Client: The target is a bacterial TfoX N-terminal domain-containing protein, with this sequence: MAKVQSEVSADKLALFDKLVATFPEVQLKGATVPYTSLNGHMFSYLSKTGTLALRLPEGVRESFLKKYKARLCEQYGVVQKEYVEVPDALLRNTSALSKYFALSLAHVGALKPKSASKNESGDTHATSNAQAMPRGQR

The starting design is a 78-residue minibinder: NLSPEKRAKRRRVLRRIRRLKRAIAIGERARRDLESILSEGDISGEVREDTEWLLRNVRNAIKDLKLALFYSEVDIPN

Computed backbone of the complex, before any changes:
């Protein structure tokens, strides 16, 4: 296998590029992980396995998961709570997918802008559930 | 098409990725050791409770490290 760490299927990248092209205000960024962001908030990316991940607001996300029998994205076995996996059939339907992409873009557009110089991905997700020590403060 | 600034940033991000991978490996070893202690069955209730709390926090730290690794990969300059 000549190249594994940075290879994304050419046809998946072309489909992602086609989707992003329908939104002139959005630029496709990244090298190893192609992604989109607005005001420092990442909202879509194409994983190394060729799966498009899309950040959705909670109500839309729940409906999406049910409608497409989809699942939340995982990276290194860790669930990204706000990102759905876009099924390949939907990825190939740019018209239908652009509706959800627009909802994702609007969602992150309503967030407080971040500094681009500090974090180009713009995502600060953490899944930690740190708790106080059981026997009280020491 | 990498400027000198982007090449320097790329080196910093790749170094961060290596360090995160090492930190994850260390954390996974700590997790396994804590699990082994809990499996022994002859520790006091207080020590068991503290060890279980430590294990939960180590597991959560590993999850956070793995997400940081992913976001560091996104940060590789374009």
């Amino acid at each position: 296998m000549a190249k594994v760490q940075s290879e994304v299927s050419a046809d998946k990248l072309a489909l992602f590029d086609k989707l992003v092209a329908t939104f002139p205000e959005v630029q496709l960024k990244g090298a190893t992980v192609p992604y989109t962001s607005l005001n420092g908030h990442m909202f879509s990316y194409l994983s190394k396995t060729g799966t498009l991940a899309l950040r959705l607001p909670e109500g839309v996300r729940e409906s999406f998961l049910k409608k497409y029998k989809a699942r939340l994205c995982e990276q290194y076995g860790v669930v990204q709570k706000e990102y759905v996996e876009v099924p390949d059939a939907l990825l190939r339907n740019t018209s239908a997918l652009s509706k959800y992409f627009a909802l994702s873009l609007a969602h992150v557009g309503a967030l407080k802008p971040k500094s681009a110089s500090k974090n180009e991905s713009g995502d600060t997700h953490a899944t930690s559930n740190a708790q106080a020590m059981p026997r009280g403060q020491r | 098409n990498l400027s000198p600034e982007k090449r320097a940033k790329r080196r910093r991000v790749l170094r961060r990725i290596r360090r995160l991978k090492r930190a994850i490996a260390i954390g996974e070893r700590a997790r396994r050791d804590l699990e082994s202690i809990l499996s022994e069955g002859d520790i006091s209730g207080e020590v068991r409770e503290d060890t279980e709390w430590l294990l939960r926090n180590v597991r959560n730290a590993i999850k956070d490290l793995k997400l940081a690794l992913f976001y560091s990969e996104v940060d590789i300059p374009n």

Where do they meet?

Consultant: The binder's second helix lies across target strand residues Y35 and Y45, loop residues V33, Q75, Y76 and V78, and a stretch near the target's C-terminus that includes Q131 to R135. All structures and binding effects here come from computation, not experiment. Each mutant is compared with the template, the best design so far.

Client: What do K63E and L67N do to the binder?

Consultant: They are predicted to impair binding. E63 still rests against target V78, as the lysine does, but N67 only grazes it. The binder shifts, and its W53 loses hydrogen bonds to the target backbone. A polar amide probably covers valine less well than leucine does, though the charge reversal may also matter.

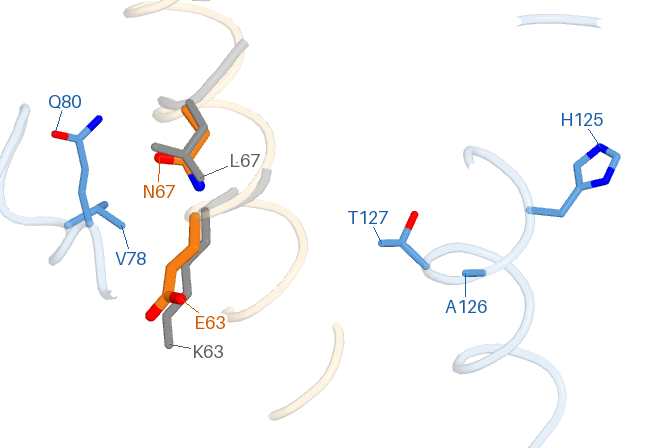
Binder mutations L67N and K63E near target V78 and Q80, with old side chains gray, new ones orange and target residues blue. The close-ups each come from a single predicted structure, whose polar contacts are dashed; the text goes by what most predictions agree on, which may be fewer bonds.

Client: How about E73Y with V74F?

Consultant: That mutant is a far poorer predicted binder, with no reliable placement on the target. In the template, E73 forms a salt bridge with target K48 and a hydrogen bond with Y76, while V74 nestles against target V33 and Y35. Two aromatic rings may crowd this patch, and tyrosine cannot keep the salt bridge.

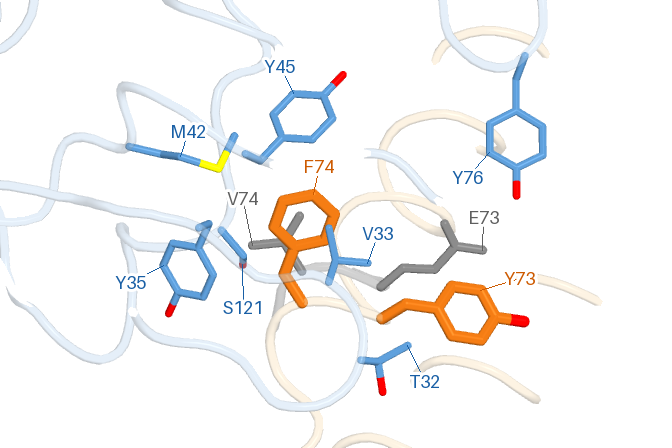
V74F and E73Y with target V33, Y35 and Y76.

Client: And N57T with K63L?

Consultant: The pair is predicted to impair binding. T57 gives up the asparagine's faint contact with target A130 and Q131, while L63 stays against target V78. The binder moves and its W53 again loses its backbone hydrogen bonds, so keeping a contact with V78 does not seem to guarantee the same pose.

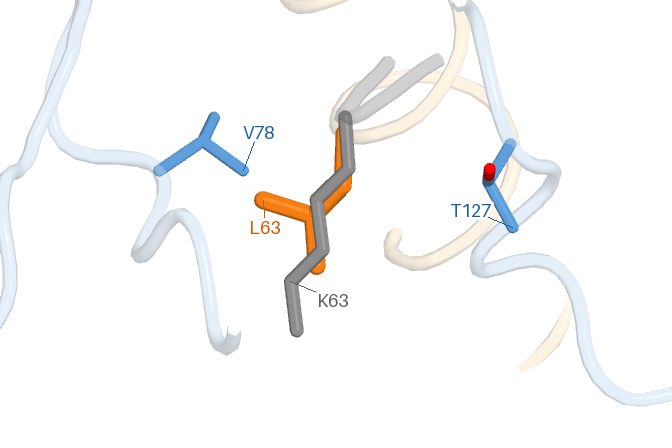
K63L beside target V78 and T127.

Client: What happens with V47P and V74I?

Consultant: This is a poorer predicted binder. I74 keeps target V33 and Y35 and trades S121 for M42. V47 only brushes target R135, and P47 has no lasting contact. Proline lacks a backbone NH and could disturb the second helix, but the larger isoleucine may share the blame.

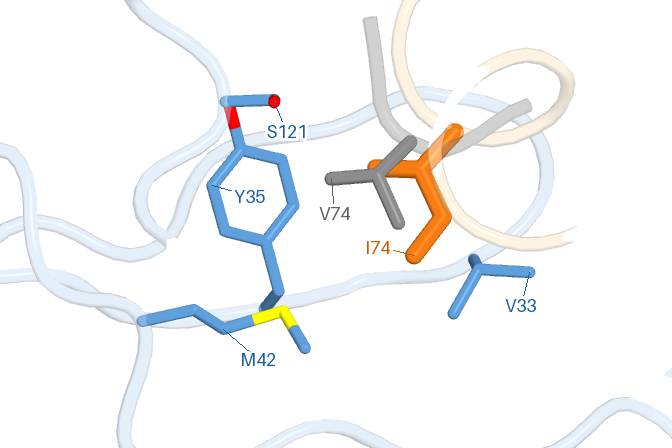
V74I among target V33, Y35, M42 and S121.

Client: Suppose we combine D64E, K66R, E73D and D75L.

Consultant: They are predicted to impair binding severely, leaving the pose uncertain. In the template, D64 and D75 hydrogen-bond to the target backbone at S128 and S121, K66 lies over target Y76 and V78, and E73 pairs with target K48. Leucine cannot make that hydrogen bond, and the other swaps keep charge but alter reach. No single cause stands out.

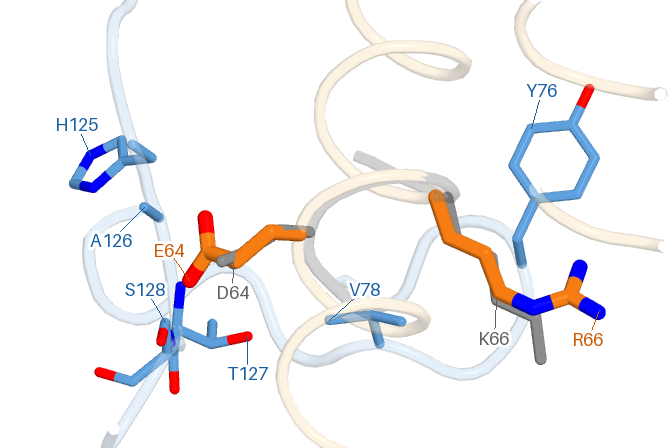
D64E and K66R near target Y76, V78 and S128, with the mutant laid onto the template's pose.

Client: What about V47I and W53F?

Consultant: Predicted binding is essentially unchanged. W53 lies along target Q131 to P134 and hydrogen-bonds to the backbone there, whereas neither F53 nor I47 holds a steady contact, and the binder shifts. This suggests that the tryptophan's contacts are dispensable here. The starting design remains the template.

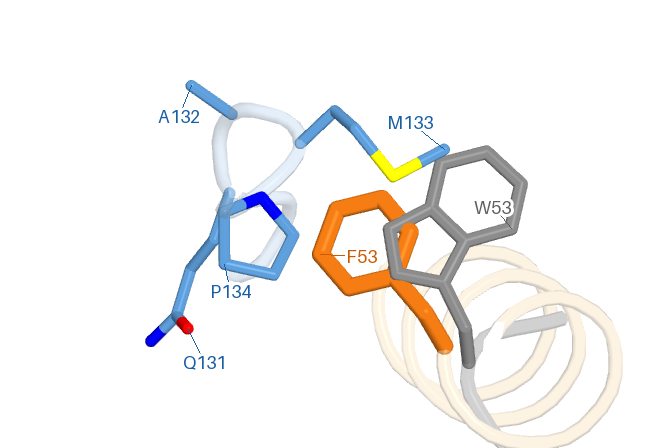
W53F beside target Q131 to P134.

Client: How do E49Y, F70W, E73D and N78S fare together?

Consultant: They make a poorer predicted binder. W70 keeps the phenylalanine's target partners Y45, Q75 and Y76 and adds V33. D73 retains its bonds to target K48 and Y76, and S78 settles against target A31. However, Y49 loses target P134, the pose shifts, and binder W53 and D64 lose hydrogen bonds to the target backbone. Those losses may outweigh the gains.

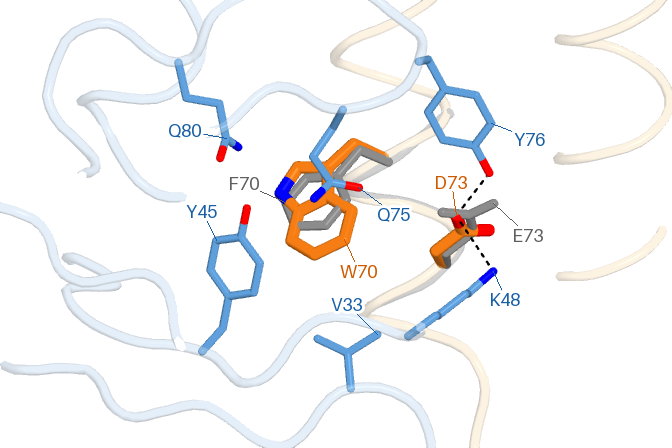
F70W and E73D near target Y45, K48 and Y76, with the old binder laid onto the new pose.

Client: What do Y71E and D75E do?

Consultant: They are predicted to improve binding, and this mutant becomes the template. E71 keeps contact with target M42 but drops the tyrosine's hydrogen bonds to Q80 and D123. E75 leaves the backbone of target S121 and lies against Y35, perhaps helped by its extra methylene. Elsewhere, binder D50 gains a salt bridge with target R138, and binder D64 a hydrogen bond with target N129. The credit belongs to the pair.

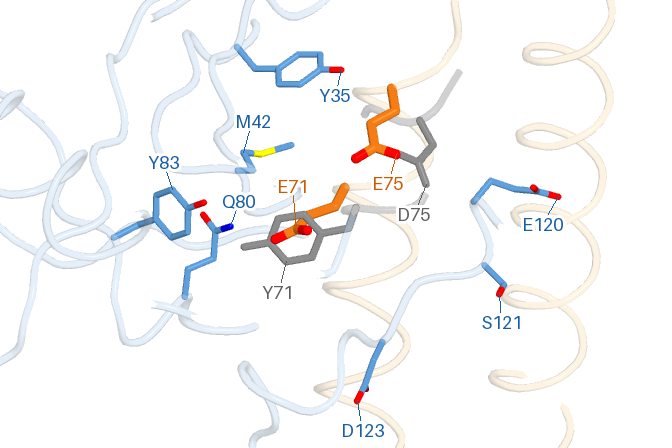
Y71E and D75E with target Y35, M42, Q80, S121 and D123.

Client: On that template, what about R16V, E49S, L69Y and E73N?

Consultant: The result is a much poorer predicted binder that finds no dependable pose. Valine cannot make the hydrogen bond from R16 to the backbone of target E120, and serine cannot replace the salt bridge from E49 to target R135. L69 and E73 both touch target Y76, so several contacts are disturbed at once.

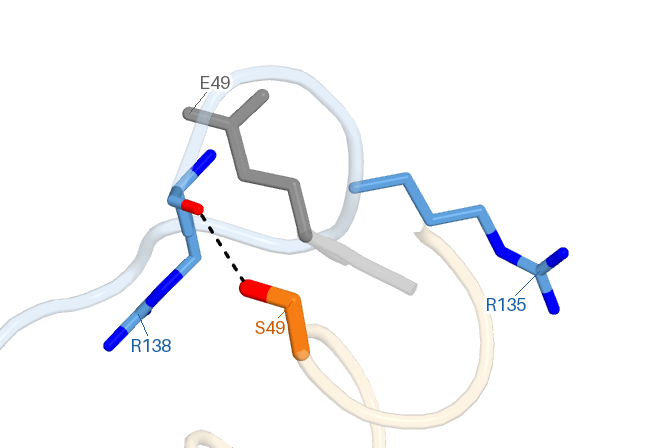
E49S near target R135 and R138.

Client: And E49W with F70V?

Consultant: These are predicted to impair binding sharply, and the complex is ill defined. E49W removes the acid that pairs with target R135. F70 sits against target Y45, Q75 and Y76, and a short, branched valine probably cannot fill the space of its ring.

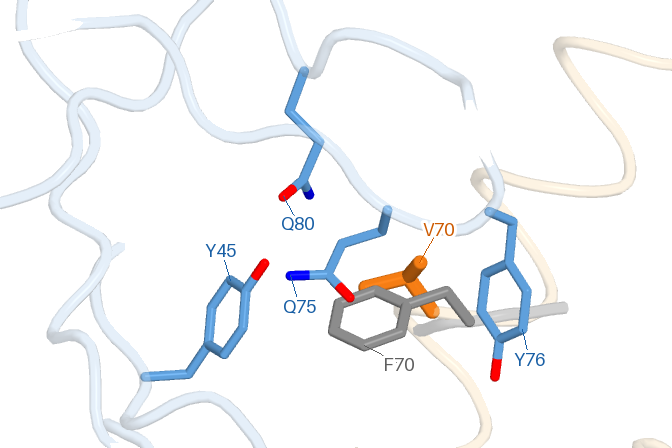
F70V with target Y45, Q75 and Y76.

Client: What if E46A is paired with F70L?

Consultant: That is a far poorer predicted binder, with no trustworthy pose. Alanine removes the salt bridge from E46 to target R138. Leucine is hydrophobic but lacks a flat face to offer target Y45 and Y76. The ring at binder position 70 may matter, although the lost charge complicates that reading.

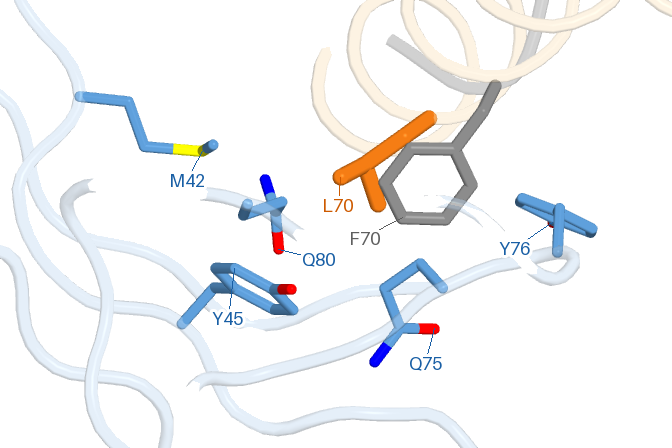
F70L among target M42, Y45, Q75 and Y76.

Client: How about D64N and E75D?

Consultant: They are predicted to impair binding greatly. D64 hydrogen-bonds to target S128 and N129, and E75 rests on target Y35, but neither replacement keeps a steady contact. The binder shifts, and its L67 and E71 come away from target Q80 and M42. Even modest changes in charge or length appear to matter here, though their effects cannot be separated.

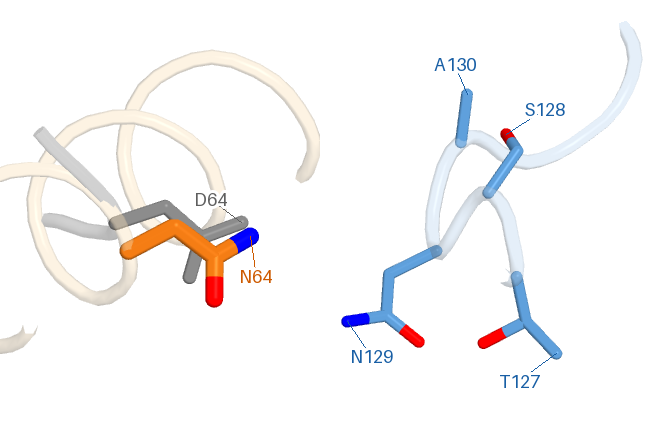
D64N beside target S128 and N129.

Client: What comes of L67Y with F70L?

Consultant: It is a much poorer predicted binder, and its position on the target is unresolved. L67 fits against target V78 and Q80, where tyrosine may be too bulky. F70L again takes the ring away from target Y45 and Y76, and a new ring one helical turn away does not appear to compensate.

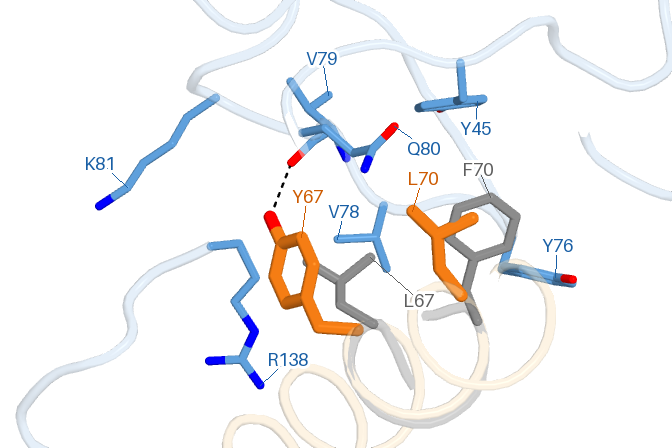
F70L and L67Y near target Y45, Y76, V78 and Q80.

Client: And E40R with N78Q?

Consultant: This mutant is a better predicted binder and takes over as the template. Position 40, in the binder's first helix, has no lasting target contact before or after. Q78, in the binder's terminal loop, touches target A31 just as the asparagine does. The contacts do not explain the gain.

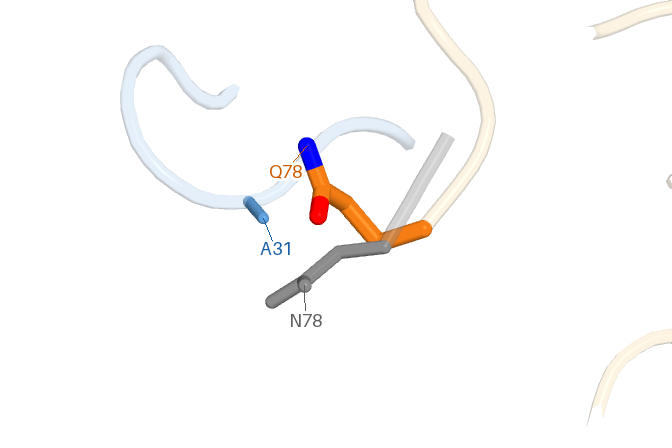
N78Q beside target A31.

Client: What about K63R, L67V, L69M and V74F?

Consultant: Together they are predicted to impair binding heavily, and no convincing pose emerges. In the template, K63 and L67 both touch target V78, L69 meets target Y76, and V74 fits against target V33, Y35 and M42. Valine at 67 may be too short and phenylalanine at 74 too large. The latter fits the earlier V74F mutant, but neither isolates it.

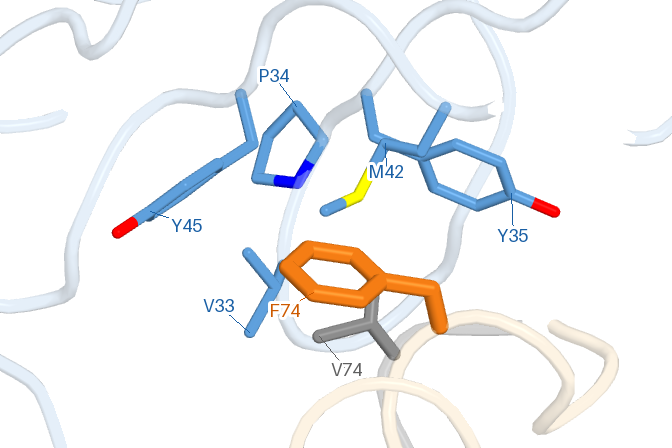
V74F with target V33, Y35 and M42.

Client: What do K63N and K66A do?

Consultant: They give a far poorer predicted binder. The lysines lie against target V78, with K63 also reaching N129 and K66 reaching Y76. N63 merely skims target V79 to K81, and A66 hardly reaches V78. The pose shifts, costing binder W53 and N60 their hydrogen bonds to the target backbone. The lysines' long carbon chains probably provide useful nonpolar cover.

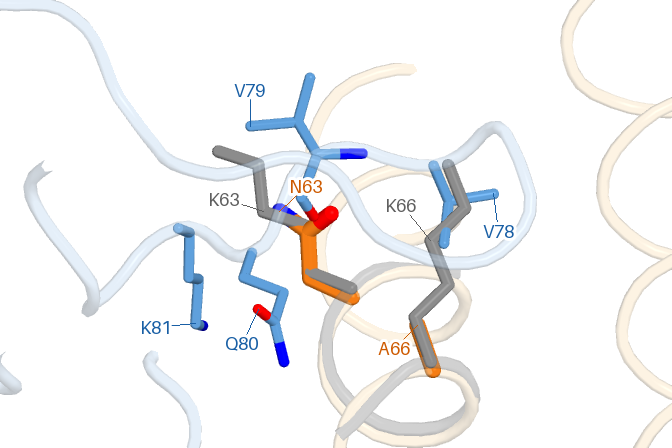
K63N and K66A near target V78 to K81, with the old binder laid onto the new pose.

Client: How about V13T, V47I, N60Q and L69W?

Consultant: The combination is predicted to improve binding, so it is carried forward. Positions 13 and 47 make no steady target contact before or after. Q60 stays against target N129 but loses the hydrogen bond to its backbone. W69 offers target Y76 a broader surface than leucine, while binder K66 and E73 lose their contacts with that tyrosine. Binder D50, W53 and L67 gain contacts with target M133, Q131 and Q75, respectively. Better packing is a plausible reason, but no one mutation can be credited.

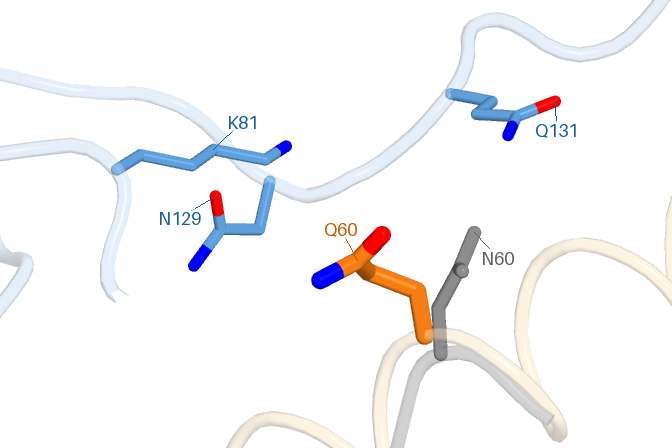
N60Q near target K81, N129 and Q131.

Client: Which design comes out best overall?

Consultant: That last mutant, which carries V13T, E40R, V47I, N60Q, L69W, Y71E, D75E and N78Q. It is a far better predicted binder than the start, with a confidently modelled interface. Its sequence is: NLSPEKRAKRRRTLRRIRRLKRAIAIGERARRDLESILSRGDISGEIREDTEWLLRNVRQAIKDLKLAWFESEVEIPQ

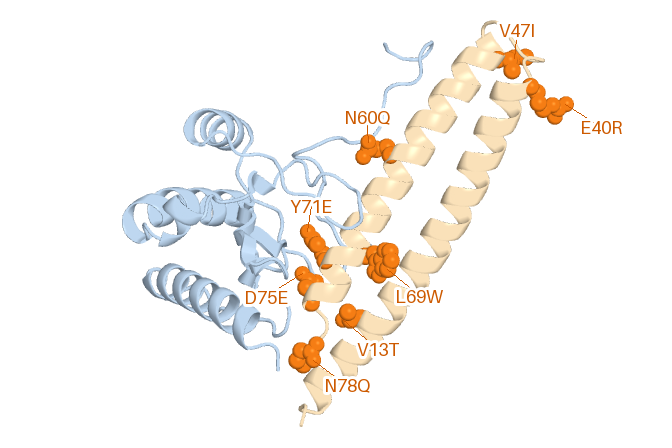
The final complex, with the target pale blue, the binder pale orange and side chains that differ from the start as orange spheres.

Client: So what does this target want from a binder?

Consultant: The predictions favor a helix with a nonpolar face, though every inference comes from combined mutations. On the binder, they favor phenylalanine at 70 against target Y45, Q75 and Y76, and a compact valine at 74 against target V33, Y35 and M42. Leucine at 67 and lysines at 63 and 66 cover target V78, and tryptophan suits 69, beside target Y76.

Around that face, they favor glutamates at binder positions 71 and 75, against target M42 and Y35, and aspartate at 64, hydrogen-bonded to target N129. Binder E46 and D50 form salt bridges with target R135, while W53 makes extensive contacts yet appears replaceable by phenylalanine.

The predictions argue against losing the ring at binder position 70, enlarging 74, replacing L67, shortening the two lysines or putting proline in the binding helix. Mutants that change E49 or E73 also fare worse, although neither residue holds a steady target contact in the final model.